Minibinder design against a bacterial Mut7-C RNase domain

The target was a bacterial Mut7-C RNase domain-containing protein, and the sequence used may represent one domain of it.

Target sequence: MQQKTTLSKSAQNPRFVADVHLGRLALYLRMLGFDTRYGNDFRDEELGADVIRQRRILLSRDRQLVQRAGPEVGYLVREQDPGKQLAEVCARFDLKGRARPFSLCLRCNRLVVAVDKKDIEARLEPDTRKRFHRFFMCTKCGRIYWAGSHYERMKRFIERYL

Starting binder, 67 residues in three helices: MISLLKSENTLNMAVMLIALYLDFGPEELKEELDKFRKETGLDKKFKNFEEFYEFAKKVLDEFIKEN

Structure prediction before any mutation:
Amino acid sequence: MQQKTTLSKSAQNPRFVADVHLGRLALYLRMLGFDTRYGNDFRDEELGADVIRQRRILLSRDRQLVQRAGPEVGYLVREQDPGKQLAEVCARFDLKGRARPFSLCLRCNRLVVAVDKKDIEARLEPDTRKRFHRFFMCTKCGRIYWAGSHYERMKRFIERYL
Amino acid sequence: MISLLKSENTLNMAVMLIALYLDFGPEELKEELDKFRKETGLDKKFKNFEEFYEFAKKVLDEFIKEN
Repeated sequence: MQQKTTLSKSAQNPRFVADVHLGRLALYLRMLGFDTRYGNDFRDEELGADVIRQRRILLSRDRQLVQRAGPEVGYLVREQDPGKQLAEVCARFDLKGRARPFSLCLRCNRLVVAVDKKDIEARLEPDTRKRFHRFFMCTKCGRIYWAGSHYERMKRFIERYL
Repeated sequence: MISLLKSENTLNMAVMLIALYLDFGPEELKEELDKFRKETGLDKKFKNFEEFYEFAKKVLDEFIKEN
């Protein structure tokens, strides 16, 4: 596909910053592995700095804010429903083939890394320790995530929905 | 502190399922959320899906507010 060839020149996944009203969308983008800054107390100046200095795409429903950012780095999110917003953004930025589901800590926006169960099993609830075998840990906060049937079902669901 | 840490990890995993269920609402995601409640031992604290679901909605709302 010619569009995919053009995108491969950039090589990097797009990075986002989301307006305060797009918390659910930001959560979903993080779940798909896309670096998305979000804060419920971000001011317009902080959003602008993220766009310029960090080369982030601004996601917002505020037309004036998007116009100030410009068409190359500002995107007006048209859908109101968070699930449709995710589909809208994924289509606009060709994210489906670039997703790394569950690679980021949902709270810290940082990579999680695979960890050996034996190294962290004392921190697991007994039922979790008994039932699950694949674990990941946030490099910043140490939160533990694990793979199971729900993880694989959610991953397939997200991939189908997009 | 130890108990909170274990519960925090389980709740972080639940946030993903809750968000997907709330925004997409398909019946199969309800089943996955209920399975998660049982697999992680949360069924000992929340005996039915409705109790877990209402608590989980509150957790998601707080998670988004706290960013």

The site on the target had a largely hydrophobic center, formed by helical residues L27, Y28, M31, M154, F157 and I158 and loop residues F102 and L106. Beside it lay H150 and a strand running from R143 to W146, while arginines including R24, R107, R153 and R160 made the rim positively charged. All structures and effects described here were computed, and none was measured experimentally. Each mutant was compared with the parent sequence, meaning the best design up to that point.

1. F36I changed a residue in the binder's second helix whose ring lay against target W146 and H150. Predicted affinity decreased sharply. The mutant could not be placed on the target with confidence, so its contacts were unknown. A shorter, branched side chain may have been a poor replacement for a flat ring beside these aromatic residues.

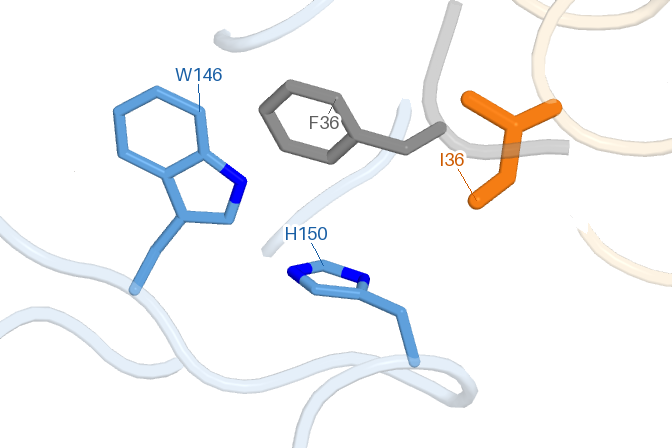
F36I near target W146 and H150, with the mutant overlaid on the parent's pose, the old side chain in gray, the new one in orange and target residues in blue. Dashes in these pictures mark polar contacts in a single prediction; some don't hold up in repeat predictions, and the text doesn't count them.

2. N9W, F24W and I64N were made together. Binder N9 had hydrogen-bonded to the backbone of target I144, F24 had contacted target Y28, G83 and F157, and I64 had rested on target G23 and L27. The combination was expected to hurt binding, and it gave no reliable model of the complex. Added bulk in the first helix or lost hydrophobic character in the third could have been responsible, but the substitutions were not tested separately.

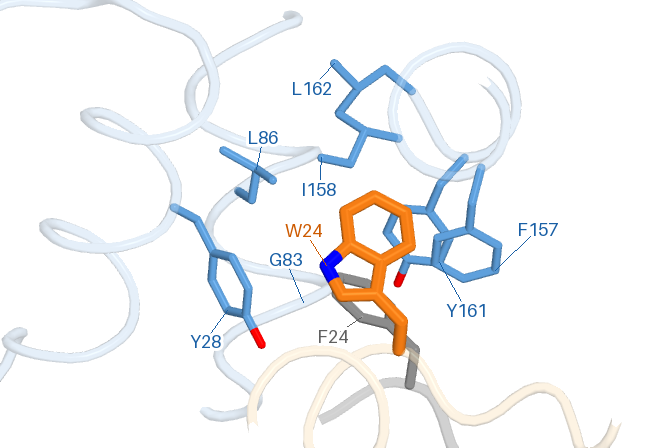
F24W overlaid on the parent's pose, with target residues including Y28, G83, F157 and L162.

3. P26S replaced a proline in the loop between the binder's first two helices, where it had leaned on target F157. This produced a large increase in predicted affinity, and the mutant became the parent sequence. The serine only grazed F157, and binder S7 lost a backbone hydrogen bond to target E125, so the contacts did not explain the gain. Removing proline's backbone constraint may have let the helices settle more favorably.

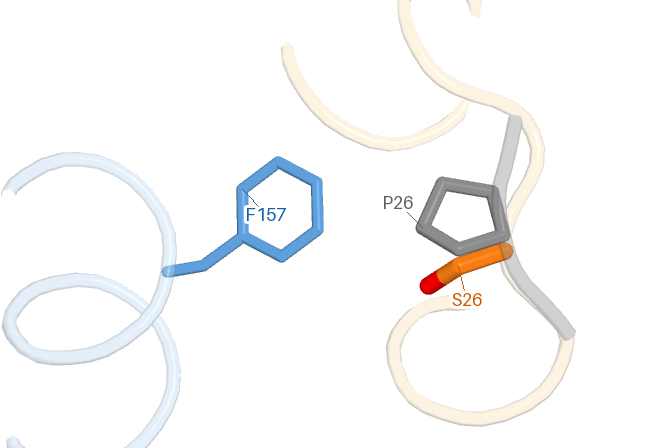
P26S beside target F157.

4. L29E put a charge in the binder's second helix, at a leucine that had packed against target F157. It was expected to hurt binding badly. The glutamate formed a salt bridge with target R153 but no longer packed on F157, and binder L17 and L20 both lost contact with target M154. An ion pair at the rim apparently could not compensate for disturbing the hydrophobic center.

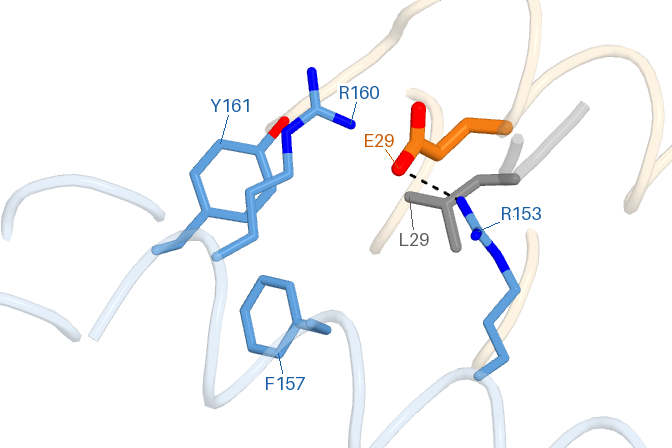
L29E with target R153, F157, R160 and Y161.

5. L17F enlarged a residue in the binder's first helix that had touched target M154. Predicted affinity fell steeply. The phenylalanine reached both H150 and M154, while binder D23 ended up near the like-charged target D81. The ring may have been too bulky for this position, shifting the helix despite the extra contact.

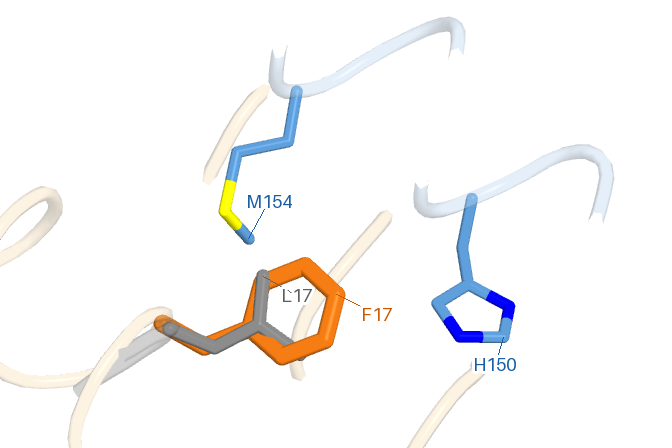
L17F next to target H150 and M154.

6. The next mutant combined L20F, E32A and F36Y. Binder L20 had contacted target Y28 and M154, E32 had packed against H150 and formed a salt bridge with R153, and F36 had touched H150. Together they decreased predicted affinity. F20 reached further, adding target M31, F157 and I158, and Y36 stayed on H150, but A32 lost the salt bridge and binder D23 again approached target D81. The missing ion pair was one plausible cause and crowding by F20 another.

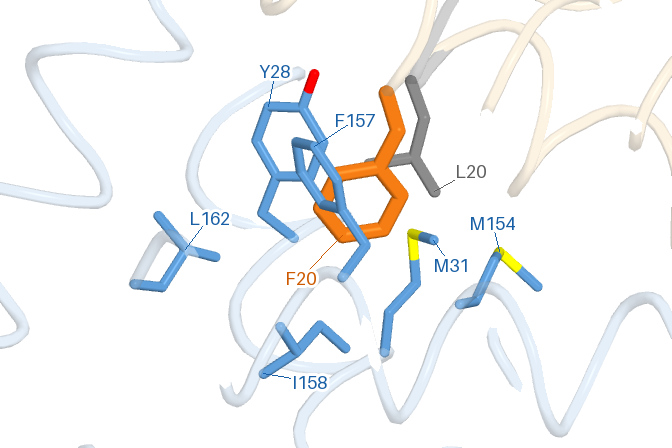
L20F among target Y28, M31, M154, F157, I158 and L162.

7. K6D reversed a charge in the binder's N-terminal loop, where the lysine had made only glancing contact with target E125. The substitution was expected to hurt binding. The aspartate's contact with E125 was just as marginal, so packing offered no explanation, although bringing two acidic groups near each other may have been unfavorable.

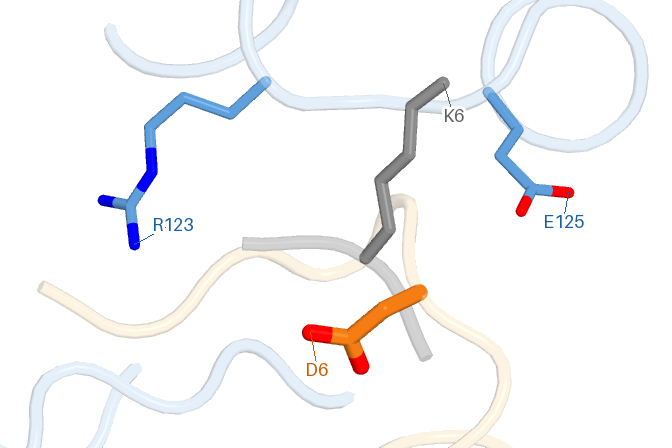
K6D near target R123 and E125.

8. K44H altered the loop between the binder's second and third helices. The lysine had paired with target D127 in the starting design but had no consistent target contact in the parent sequence. Predicted affinity dropped greatly, and the mutant's position on the target was uncertain. The contacts did not account for this, though the lysine may have supported the loop's shape or supplied useful charge.

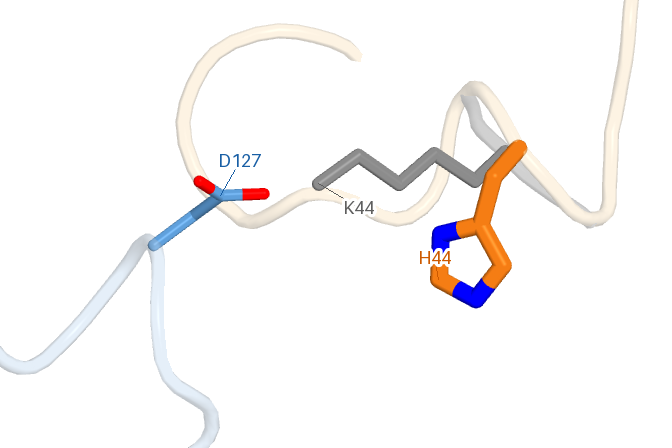
K44H overlaid on the parent's pose, with target D127.

9. E8Y removed a glutamate in the binder's first helix that had formed a salt bridge with target R143. Predicted affinity was essentially unchanged, and the parent sequence was kept. The tyrosine found no lasting partner, while at the far end of the binder N67 gained a hydrogen bond to target R30. The peripheral salt bridge may have contributed little, or the new bond may have offset its loss.

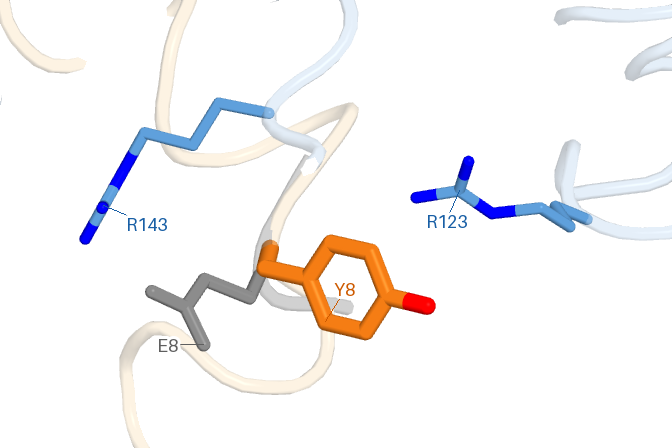
E8Y with target R123 and R143.

10. K6M placed an uncharged side chain at the binder lysine that had brushed target E125. It was expected neither to help nor to hurt, and it was not retained. The methionine had no persistent target contact. Taken with K6D, this suggested that the positive charge was dispensable here, whereas an aspartate was unfavorable.

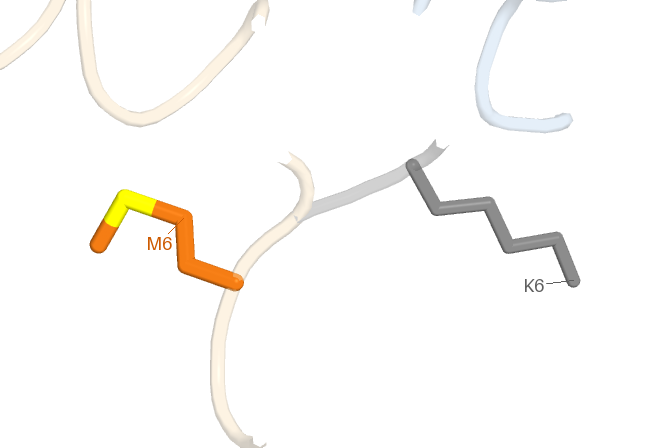
K6M, with the parent binder overlaid on the mutant's pose and no target residue near enough to be drawn.

11. Y53L changed a tyrosine in the binder's third helix that had made no regular contact with the target. Predicted affinity increased, so this mutant became the parent sequence. The leucine also stayed clear of the target, leaving the gain unexplained by its contacts. It may have improved the packing or helical stability of the binder itself.

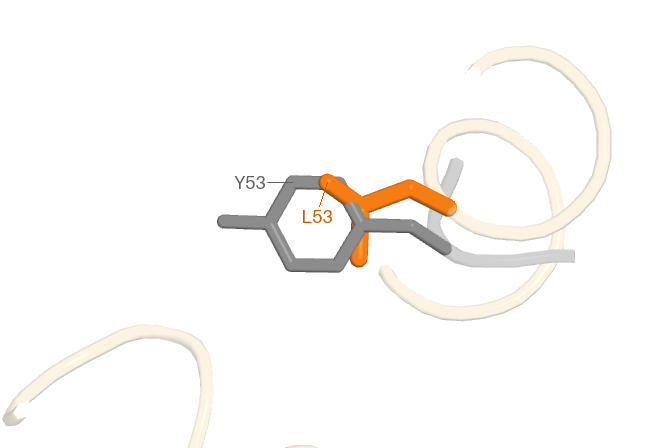
Y53L, with the earlier binder overlaid on the mutant's pose and no target residue within drawing range.

12. S7Y, E32Y and F36D were introduced together. Binder S7 had skimmed target W146, E32 had made a hydrogen bond to H150 and a salt bridge with R153, and F36 had lain against H150. This set was expected to hurt binding severely. Y7 only grazed target E125, Y32 touched R153 without either polar bond, and D36 remained against H150. Binder E8 also lost a salt bridge with target R107. Losing both the acid at position 32 and the ring at position 36 probably mattered, although their shares could not be separated.

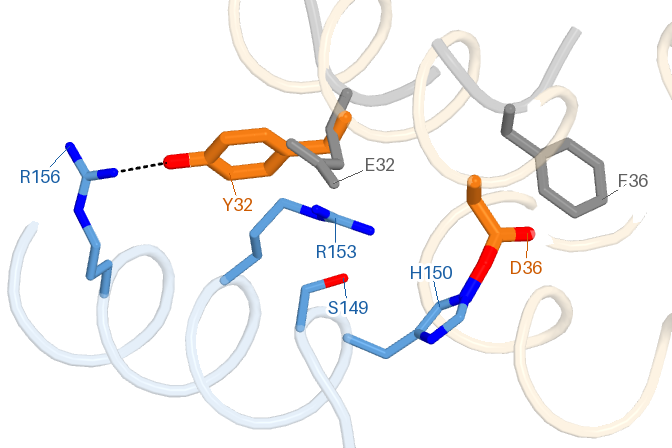
E32Y and F36D with target S149, H150, R153 and R156.

13. A19I enlarged a small residue in the binder's first helix that had sat against target Y28 and hydrogen-bonded to it through the backbone. The result was a large decrease in predicted affinity. The isoleucine kept both interactions and added target R24 and L27, but contacts shifted near the binder's N-terminus, where E8 lost its salt bridge with target R107. The branched side chain may have wedged the helix out of a close fit.

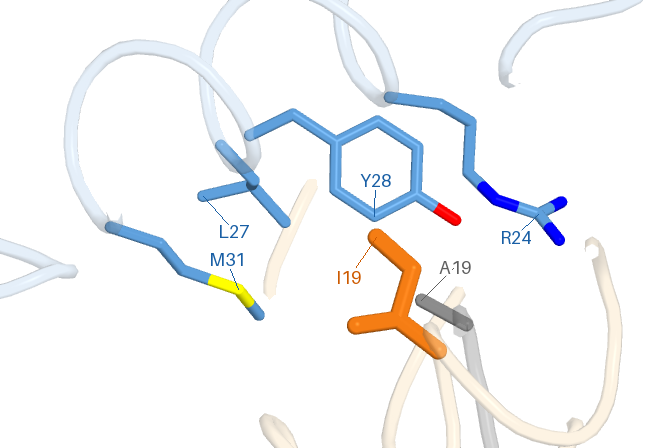
A19I among target R24, L27, Y28 and M31.

14. E32A, now on its own, removed the binder glutamate that had bonded to target H150 and R153. Predicted affinity went down. The alanine still touched R153 but could form neither the salt bridge nor the hydrogen bond, and binder E8 and M13 also rearranged their contacts. This supported a role for the carboxylate, and suggested that E32A could have contributed to the decrease in mutant 6.

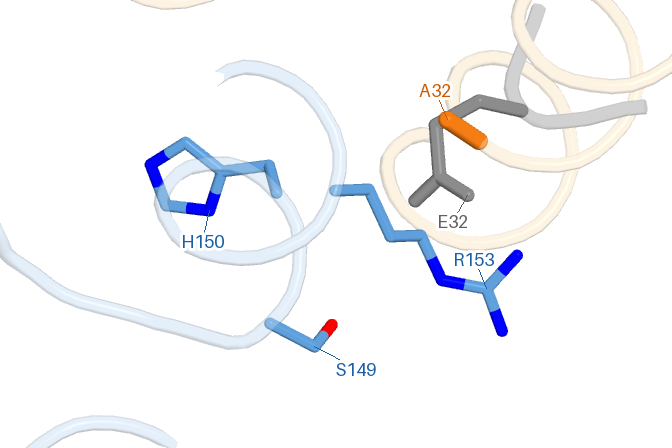
E32A with target S149, H150 and R153.

15. K35S replaced a lysine in the binder's second helix that had stood close to the like-charged target R153. There was no appreciable change in predicted affinity, and the lysine was kept. The serine made only faint contact with target H150. Any repulsion from the flexible lysine had probably been weak.

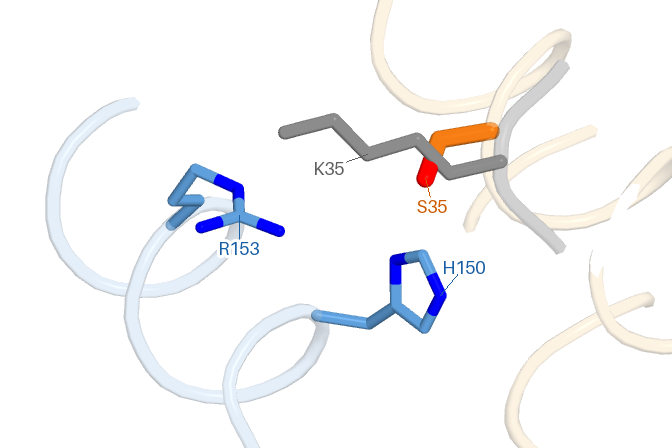
K35S near target H150 and R153.

16. T10D, N12M and L17I all fell in the binder's first helix. T10 had lacked a stable target contact, N12 had touched target Y145, and L17 had touched target M154. The combination was expected to help binding and was carried forward. D10 stayed off the target, M12 extended across L106, R107 and Y145, and I17 remained on M154. Elsewhere, binder L29 gained contact with M154 as binder M16 lost it. The methionine's wider hydrophobic reach was a plausible source of the gain, but no mutant isolated it.

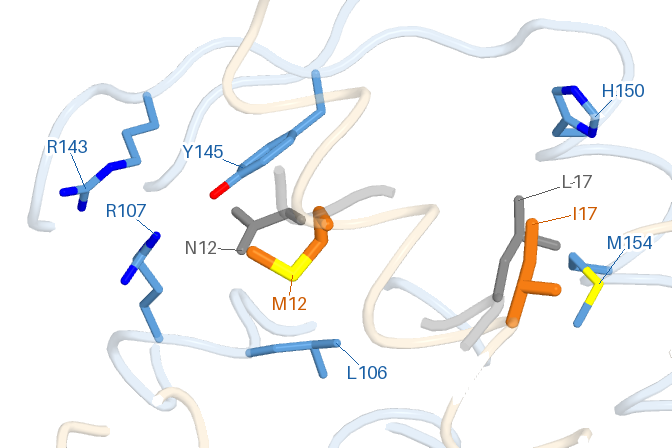
N12M and L17I with target L106, R107, R143, Y145, H150 and M154.

The best design overall was mutant 16, carrying T10D, N12M, L17I, P26S and Y53L. Its interface was modelled with confidence, and its predicted affinity was far higher than that of the starting binder.

Final sequence: MISLLKSENDLMMAVMIIALYLDFGSEELKEELDKFRKETGLDKKFKNFEEFLEFAKKVLDEFIKEN

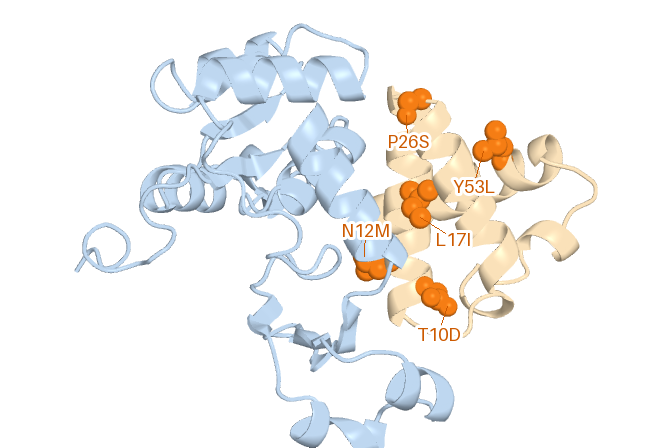
The whole final complex, with the target in pale blue, the binder in pale orange and side chains that differ from the start as orange spheres.

For this target, the predictions favored a first helix with a closely fitted, mostly aliphatic face. Binder M12 and M16 covered the patch around target L106, M13 and I17 met M154, and L20 lay between Y28, M154 and I158. Position 19 was better left as alanine against target Y28, and position 17 as leucine or isoleucine rather than phenylalanine. Binder F24 on target Y28 and L162, and F63 and I64 on L106 and L27 respectively, completed the hydrophobic surface, though none was tested alone.

On the second helix, the predictions favored leucine at position 29 against target F157, glutamate at 32 for H150 and R153, and an aromatic ring at 36 against H150. Binder D23, E28 and E8 paired with other rim arginines, although E8 could be replaced without predicted cost. Serine at 26 and leucine at 53 were favored despite little or no target contact. The changes to avoid were extra bulk at 17 or 19, a charge at 29, loss of the acid at 32 or the ring at 36, aspartate at 6 and histidine at 44.